# Fitting a helical minibinder to an RHS repeat protein

How can a helical protein cover a surface of strands and loops where oily side chains lie among charged ones? Burying nonpolar groups releases water, but buried polar groups need new partners. The target posing this problem comes from an Escherichia coli RHS repeat protein, and the binder has 85 residues.

Target sequence: RHSPAGRVEKFEYNAAHGQLSRYTAADGAEWQYCYDERGLLSNITDPAGQTWTQQCDERGLPVSLVSPQGEETRLAYTPQGLLSGIFRQDERRLGIEYDHHNRPETLTDVMVGEHHTEYSGHDLP

Starting binder: GLSRKELLKIFFAILEIMFGFFEAKEIFKEIKKKKGDKEKIKKYLKKKFSKNQSAQLEFFVDQIDDFFDDDEGFEEDLEEVKELL

The predicted pose of the binder on its target:
Amino acid sequence: RHSPAGRVEKFEYNAAHGQLSRYTAADGAEWQYCYDERGLLSNITDPAGQTWTQQCDERGLPVSLVSPQGEETRLAYTPQGLLSGIFRQDERRLGIEYDHHNRPETLTDVMVGEHHTEYSGHDLP
Amino acid sequence: GLSRKELLKIFFAILEIMFGFFEAKEIFKEIKKKKGDKEKIKKYLKKKFSKNQSAQLEFFVDQIDDFFDDDEGFEEDLEEVKELL
Repeated sequence: RHSPAGRVEKFEYNAAHGQLSRYTAADGAEWQYCYDERGLLSNITDPAGQTWTQQCDERGLPVSLVSPQGEETRLAYTPQGLLSGIFRQDERRLGIEYDHHNRPETLTDVMVGEHHTEYSGHDLP
Repeated sequence: GLSRKELLKIFFAILEIMFGFFEAKEIFKEIKKKKGDKEKIKKYLKKKFSKNQSAQLEFFVDQIDDFFDDDEGFEEDLEEVKELL
């Protein structure tokens, strides 16, 4: 991929784990990605130096995203480690409920509303 | 089951939470390059994600028949999910 000015998007990955460490847009803007000692994404920094931070639970699942302005997005998971909720300011913006076979059966989206479904045949003798 | 759009929303949320927006976009482009070959997609997911996460994403691969169509709307879907986060 090449722009008329000879610049292209660039993706750089760390050697240790093959994880994205830097993204450079065609206009030269750079984004940086940092990881904690467990190898989990902990920081994203934009071209202006503004930083989003992320915290993970003991399972290594992200549970908190914090904007440069201090606004927190909280993430919830089932005991099986499946994403069950995205929360902002105590409002559930996305909610997912699963049946006993871990299939998503209810999706609640703050912009759209609730959709519930059922999977046939999962109630066997 | 949930619609294709609903399942993709969950799938994209997981990608963007784990990797950030730009890498999530690149991961999905790589998945689309497998052209609906579910076994190749699952193999890629197993390399890219932890065991628990790959299992969840493989379920979505199995449930979405036209998941990997050459539809250009996936970037808009990624942006919608980015706004949830």

The structures and binding effects described here may be plausible, but all are computed, not measured. Each step mutates the parent sequence, meaning the best design so far. Residues belong to the binder unless marked as the target's.

## Step 1: E23→Q/E26→D/L85→F

Problem: E23 hydrogen-bonds to target Y13, E26 touches target F11, and terminal L85 rests on target L65 and I86. What does E23→Q/E26→D/L85→F do?

Solution: The modelled interface deteriorates. F85 keeps its neighbors and adds a backbone bond to target R88, but the Y13 bond and F11 contact vanish. Those losses may outweigh the gain.

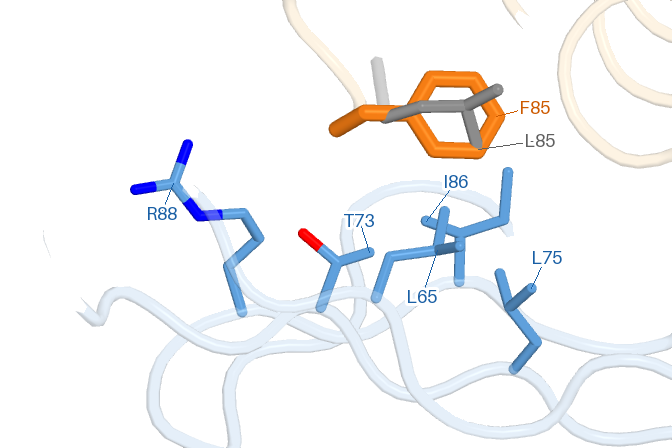
L85→F, with the old side chain gray, the new one orange, and target L65, I86 and R88 blue. Only one of the repeated predictions is pictured each time, with dashes for its possible hydrogen bonds; only those that persist from model to model count as bonds in the text.

## Step 2: A13→I

Problem: A13, in helix 1, grazes target L83, I86 and L94. How does the larger side chain of A13→I fare?

Solution: It is expected to hurt. Isoleucine still only grazes them, while L2 loses target H115 and L85 loses target L65. Its bulk may nudge the binder out of place.

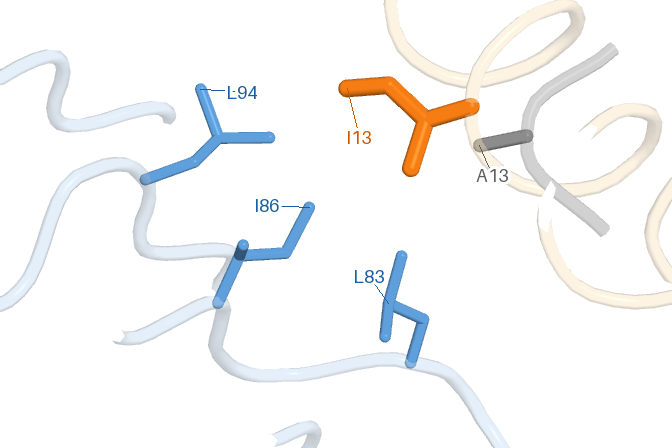
A13→I beside target L83, I86 and L94.

## Step 3: I17→T/F60→L/E83→Q

Problem: I17, in helix 1, lies against target P62, L75 and L83. F60 brushes target P104, and E83 brushes target R88 and R93. What follows from I17→T/F60→L/E83→Q?

Solution: The variant is predicted to bind much worse. T17 retains only target L75, and L60 has no lasting contact. A smaller, polar residue probably covers this oily patch poorly, though the other mutations may contribute.

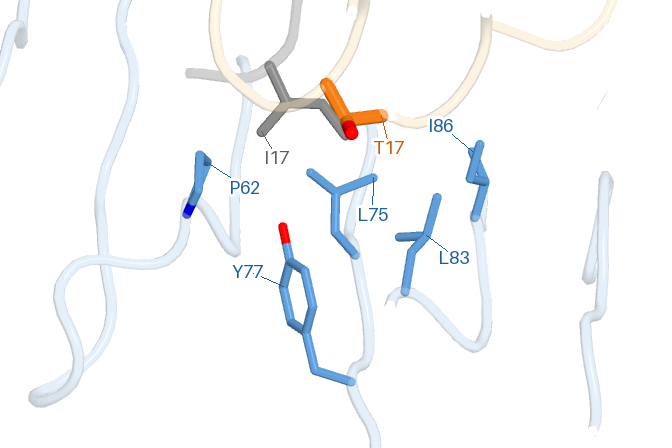
I17→T beside target P62, L75 and L83.

## Step 4: I17→N/F22→V/F59→W

Problem: I17 covers its oily patch, F22 in helix 2 meets target Y23 and W31, and F59 in helix 4 meets target R103 and P104. What about I17→N/F22→V/F59→W?

Solution: The modelled interaction gets far weaker, and the binder cannot be placed reliably. Polarity at position 17 is again a suspect, but so are the size changes at 22 and 59.

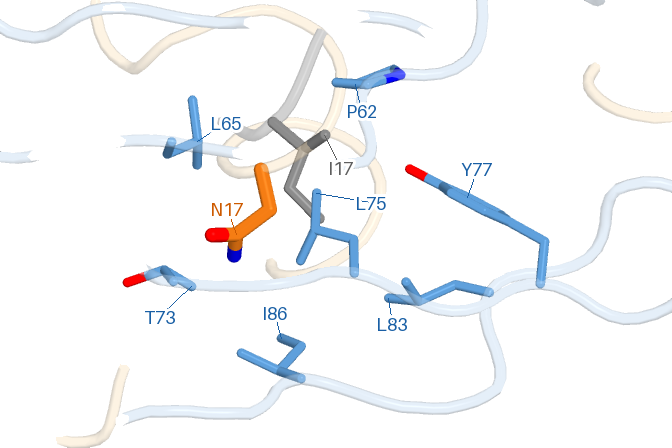
I17→N near target P62, L75 and L83.

## Step 5: L84→H

Problem: L84, in helix 5, leans on target R93 and L94. What is the effect of L84→H?

Solution: This mutation is expected to hurt badly, leaving the binding position uncertain. A polar ring probably suits the target's leucine and arginine stem less well than a hydrocarbon does.

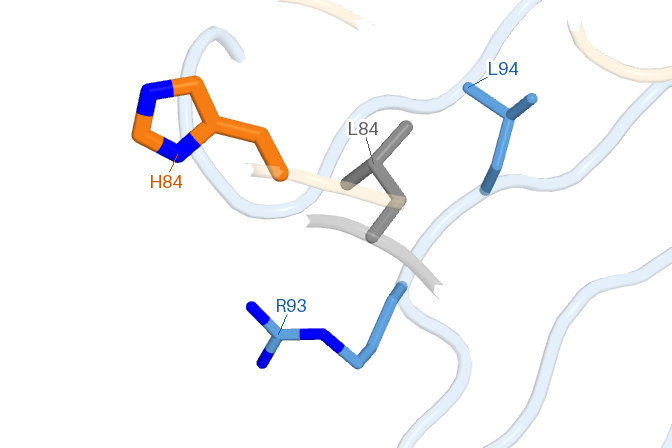
L84→H near target R93 and L94, with the variant overlaid on the parent's pose.

## Step 6: I10→L

Problem: I10, in helix 1, nestles among target I96, P104 and L107. Does the isomeric swap I10→L matter?

Solution: Predicted binding is much worse, with no dependable placement. Both residues are equally large and similarly oily, so the site likely depends on where the side chain branches.

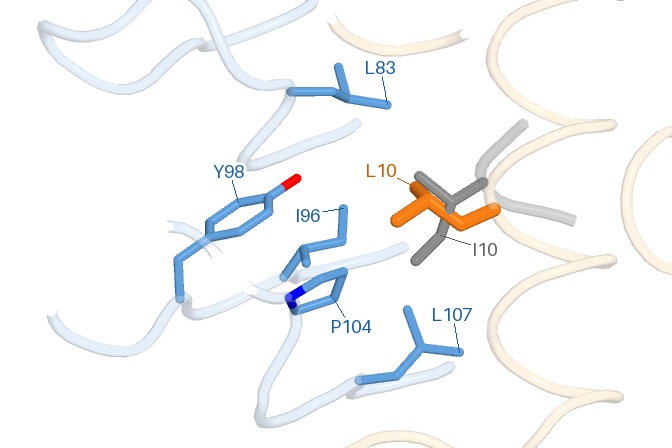
I10→L among target I96, P104 and L107.

## Step 7: E6→Q/E23→S/Q53→L

Problem: E6, in helix 1, touches target L107 and hydrogen-bonds to target H115. E23 bonds to target Y13, and Q53 skims target L61. How does E6→Q/E23→S/Q53→L compare?

Solution: The modelled interface deteriorates. Q6 keeps only L107, S23 bonds to target Y33 instead, and L53 finds no partner. The N-terminus also leaves target T117. No single cause can be separated out.

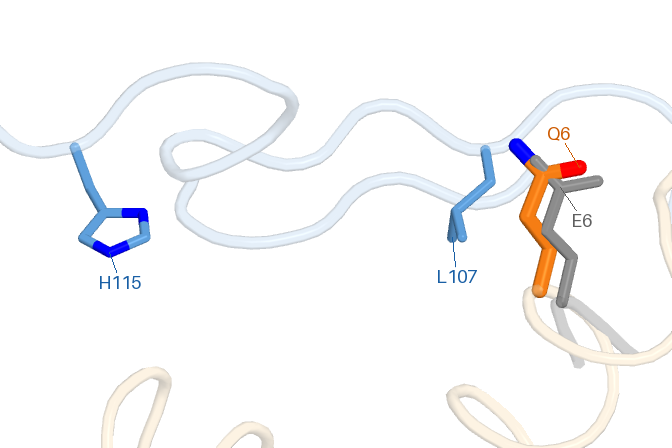
E6→Q beside target L107 and H115.

## Step 8: K9→R/K48→M/F60→I

Problem: K9, in helix 1, forms a salt bridge with target D109. K48 makes no regular contact, and F60 brushes target P104. What does K9→R/K48→M/F60→I bring?

Solution: The design is predicted to bind worse. R9 preserves the bridge, M48 and I60 stay clear of the target, and L85 loses target L65. These small differences offer no clear explanation.

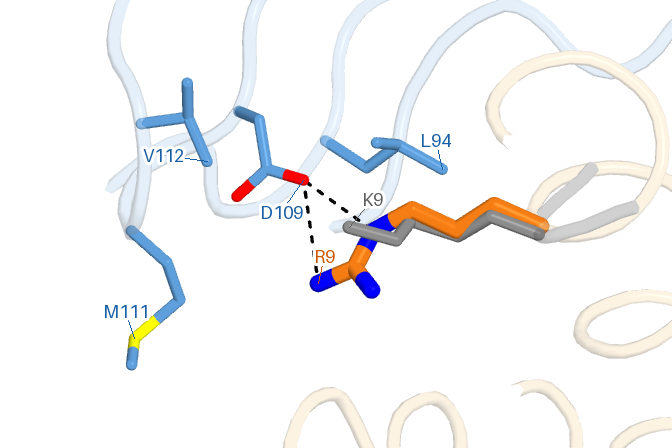
K9→R near target D109 and M111.

## Step 9: G1→P/E26→D/L85→R

Problem: The G1 backbone bonds to target T117, E26 touches target F11, and L85 rests on target L65 and I86. What happens with G1→P/E26→D/L85→R?

Solution: The modelled interaction weakens sharply, and no trustworthy arrangement emerges. Placing a charge against the oily neighbors of position 85 is one plausible cause.

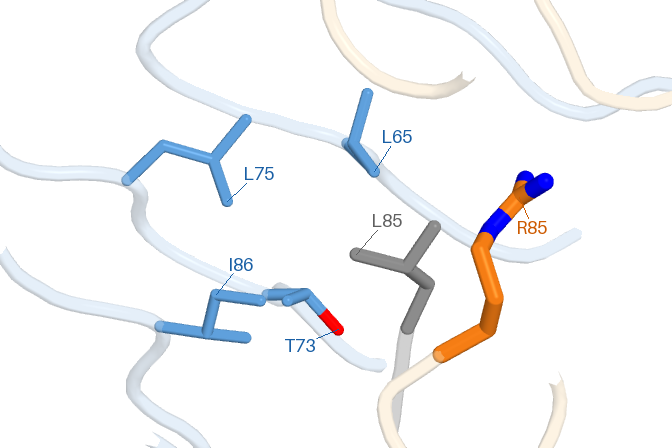
L85→R near target L65 and I86, with the variant overlaid on the parent's pose.

## Step 10: L2→E

Problem: L2, in the N-terminal loop, contacts target P104, L107, H115 and T117. How does L2→E change things?

Solution: Predicted binding becomes far worse, and the binder's location is unclear. A carboxylate would probably pay heavily to shed water against this largely nonpolar surface.

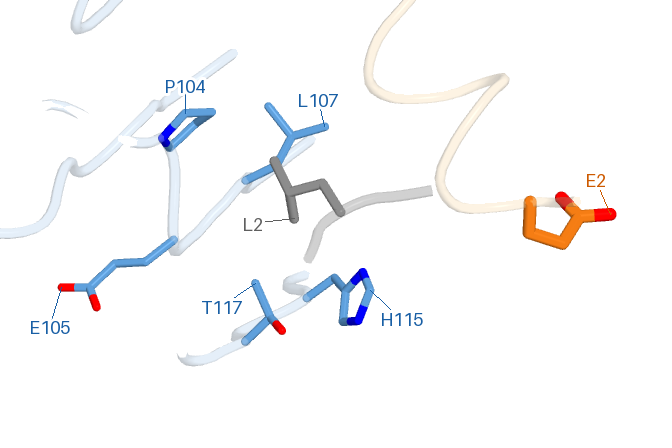
L2→E near target P104, L107 and H115, with the variant overlaid on the parent's pose.

## Step 11: A13→V/E23→M/Q56→I

Problem: A13 grazes target I86 and L94, while E23 and Q56 hydrogen-bond to target Y13 and Y98, respectively. What does the more hydrophobic A13→V/E23→M/Q56→I do?

Solution: The modelled interface deteriorates greatly. The binder shifts, with V13 against target I86 and L94, M23 against target Y23, W31 and Y33, and I56 against target L61. The new packing apparently cannot repay the lost bonds and displacement.

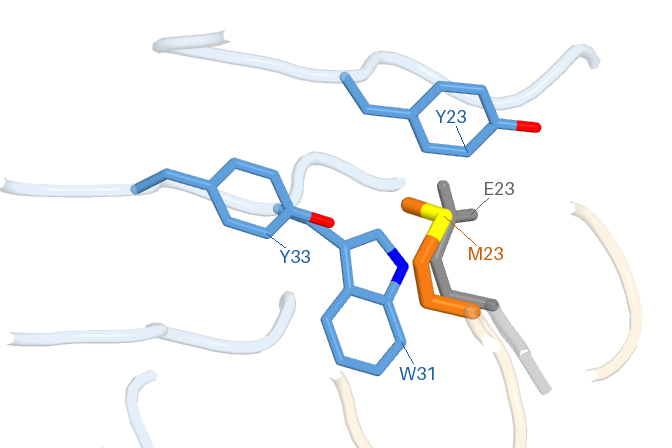
E23→M near target Y23, W31 and Y33, with the old binder overlaid on the new pose.

## Step 12: N52→T

Problem: N52, in helix 4, lightly contacts target Q80. What comes of N52→T?

Solution: Predicted binding is essentially unchanged, and the parent sequence stays. Threonine skims target Q80 and L82, so one small polar residue seems to serve as well as the other here.

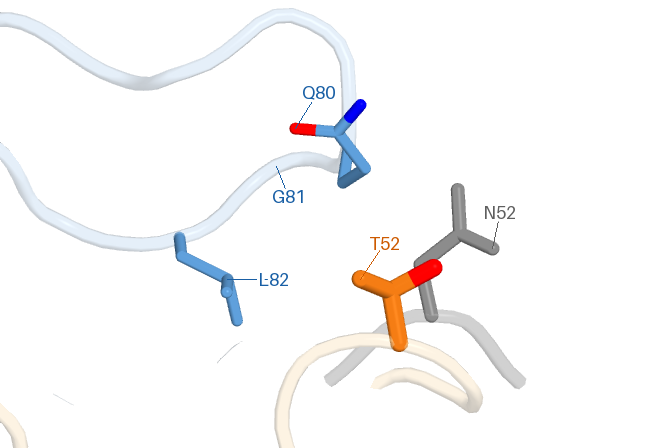
N52→T beside target Q80 and L82.

## Step 13: E6→W

Problem: E6 sits against target L107 and H115. How does the indole ring of E6→W fare?

Solution: It is expected to hurt severely, and the complex has no reliable geometry. Tryptophan may simply be too large for this spot.

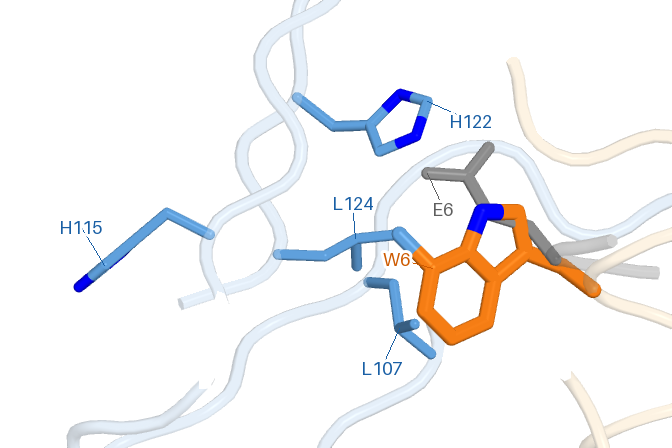
E6→W near target L107 and H115.

## Step 14: F19→Y/F22→W/L84→E

Problem: F19 skims target Y33 and L41, F22 meets target Y23 and W31, and L84 leans on target R93 and L94. What is the result of F19→Y/F22→W/L84→E?

Solution: The modelled interaction gets much weaker, with no settled placement. The result echoes step 5, suggesting that position 84 needs hydrophobic contact despite the nearby arginine, although the larger rings could also interfere.

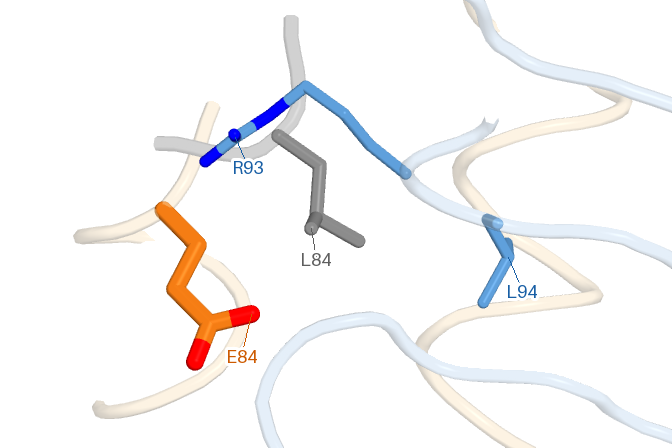
L84→E near target R93 and L94, with the variant overlaid on the parent's pose.

## Step 15: E6→Q/M18→F/A55→K

Problem: E6 bonds to target H115, M18 in helix 1 touches target P62, and A55 has no regular partner. Where does E6→Q/M18→F/A55→K lead?

Solution: The modelled interface improves, and this becomes the parent sequence. Q6 keeps target L107 but loses H115, F18 lies against P62, and K55 stays free. An aromatic ring may cover proline better, but no mutation is isolated, and Q6 also appeared in the unfavorable step 7.

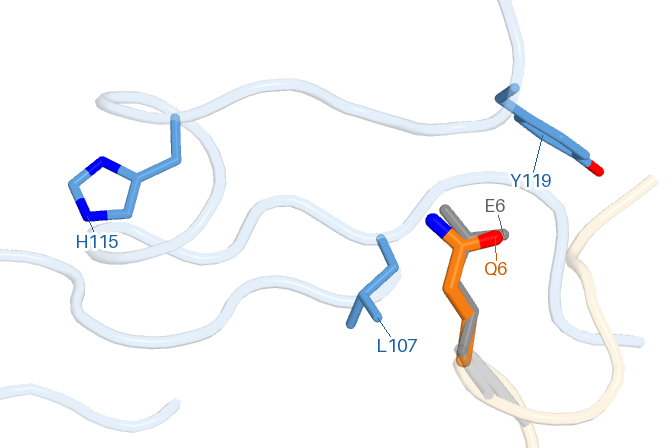
E6→Q near target L107, H115 and Y119.

## Step 16: L2→F/K9→Q/L85→F

Problem: L2 now lies along target P104 through L107, K9 pairs with target D109, and L85 rests on target L65 and I86. What about L2→F/K9→Q/L85→F?

Solution: This variant is predicted to bind far worse. F2 additionally reaches target T117, but Q9 forms no salt bridge and F85 loses I86. The missing charge pair is a likely contributor.

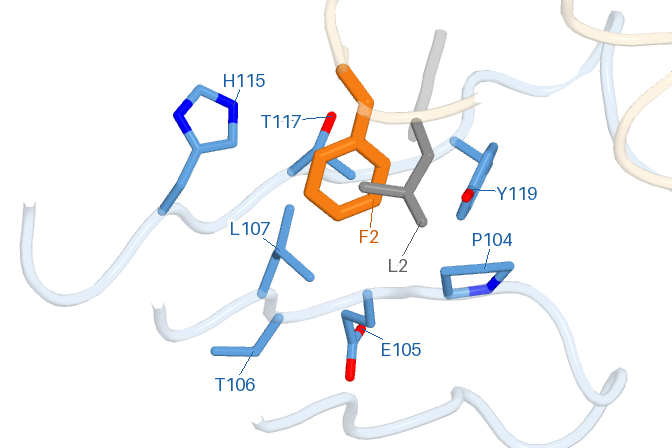
L2→F beside target P104, L107 and T117.

## Step 17: F19→K

Problem: F19, at the end of helix 1, only skims target Y33 and L41. What does F19→K do?

Solution: It is expected to help, and it joins the parent sequence. K19 remains peripheral, near target Q19, Y33 and L41. Elsewhere, F18 gains target L61 and N52 bonds to the backbone of target R59, while E23 loses target Y13. Replacing a little-used ring with a water-friendly chain may let the binder settle better.

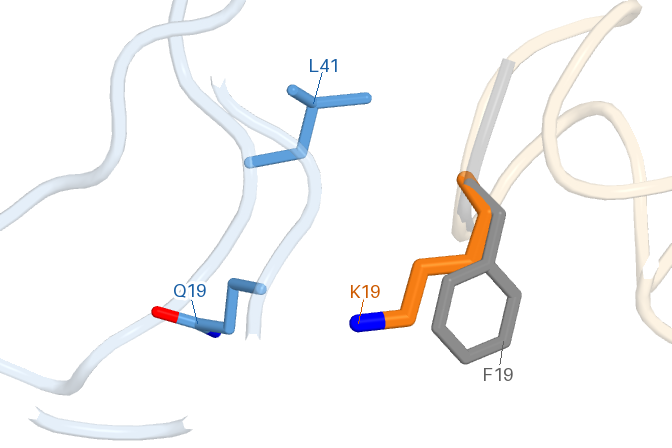
F19→K near target Q19 and L41.

## Step 18: N52→L/Q56→L/F59→L

Problem: In helix 4, N52 bonds to the target backbone at R59, and Q56 does so at G81 and L83. F59 contacts target L82, N102 and P104. How does N52→L/Q56→L/F59→L perform?

Solution: The modelled interaction gets weaker. L52 and L56 touch the target but cannot supply those hydrogen bonds, and L59 retains only L82. Exposed backbone in the target's loops probably favors polar partners.

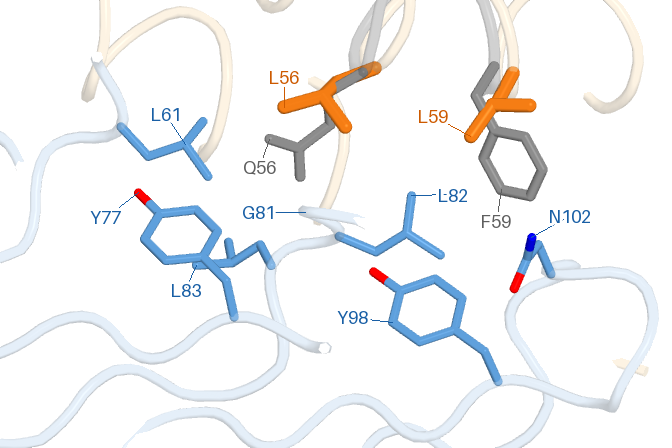
Q56→L/F59→L near target G81, L82, L83 and N102.

## The resulting design

The best design comes from step 17 and carries E6→Q/M18→F/F19→K/A55→K. It is predicted to bind far better than the starting binder, with a confidently modelled interface.

Final binder: GLSRKQLLKIFFAILEIFKGFFEAKEIFKEIKKKKGDKEKIKKYLKKKFSKNQSKQLEFFVDQIDDFFDDDEGFEEDLEEVKELL

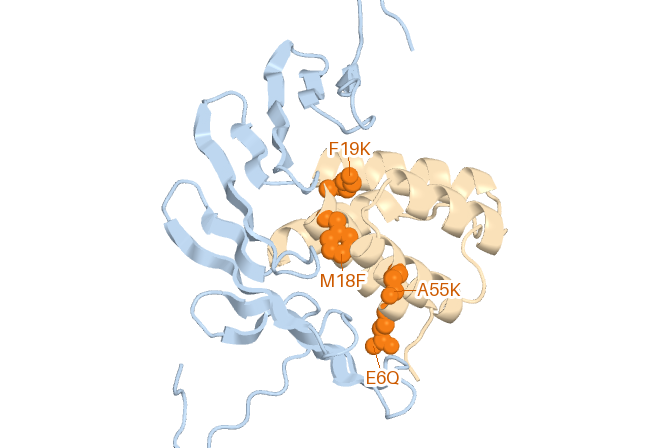
The final complex, with the target pale blue, the binder pale orange, and side chains that differ from the start as orange spheres.

## What this target wants from a binder

The predictions favor well-fitted hydrophobic side chains. Single mutations give the clearest support for L2 against target P104 and L107, I10 against target I96 and L107, and L84 against target R93 and L94. Combined mutations suggest keeping I17 and F18 around target P62, F22 on target Y23 and W31, F59 near target L82 and P104, and L85 on target L65 and I86.

Around these, the models favor a positive charge at position 9 for target D109, hydrogen-bonding side chains at 52 and 56 for the target's loop backbone, and lysine over phenylalanine at peripheral position 19. They disfavor polar or charged replacements at the oily anchors, extra bulk at 6 and 13, and trading hydrogen bonds for hydrophobic contact. At position 10, even an isomer is predicted to be costly.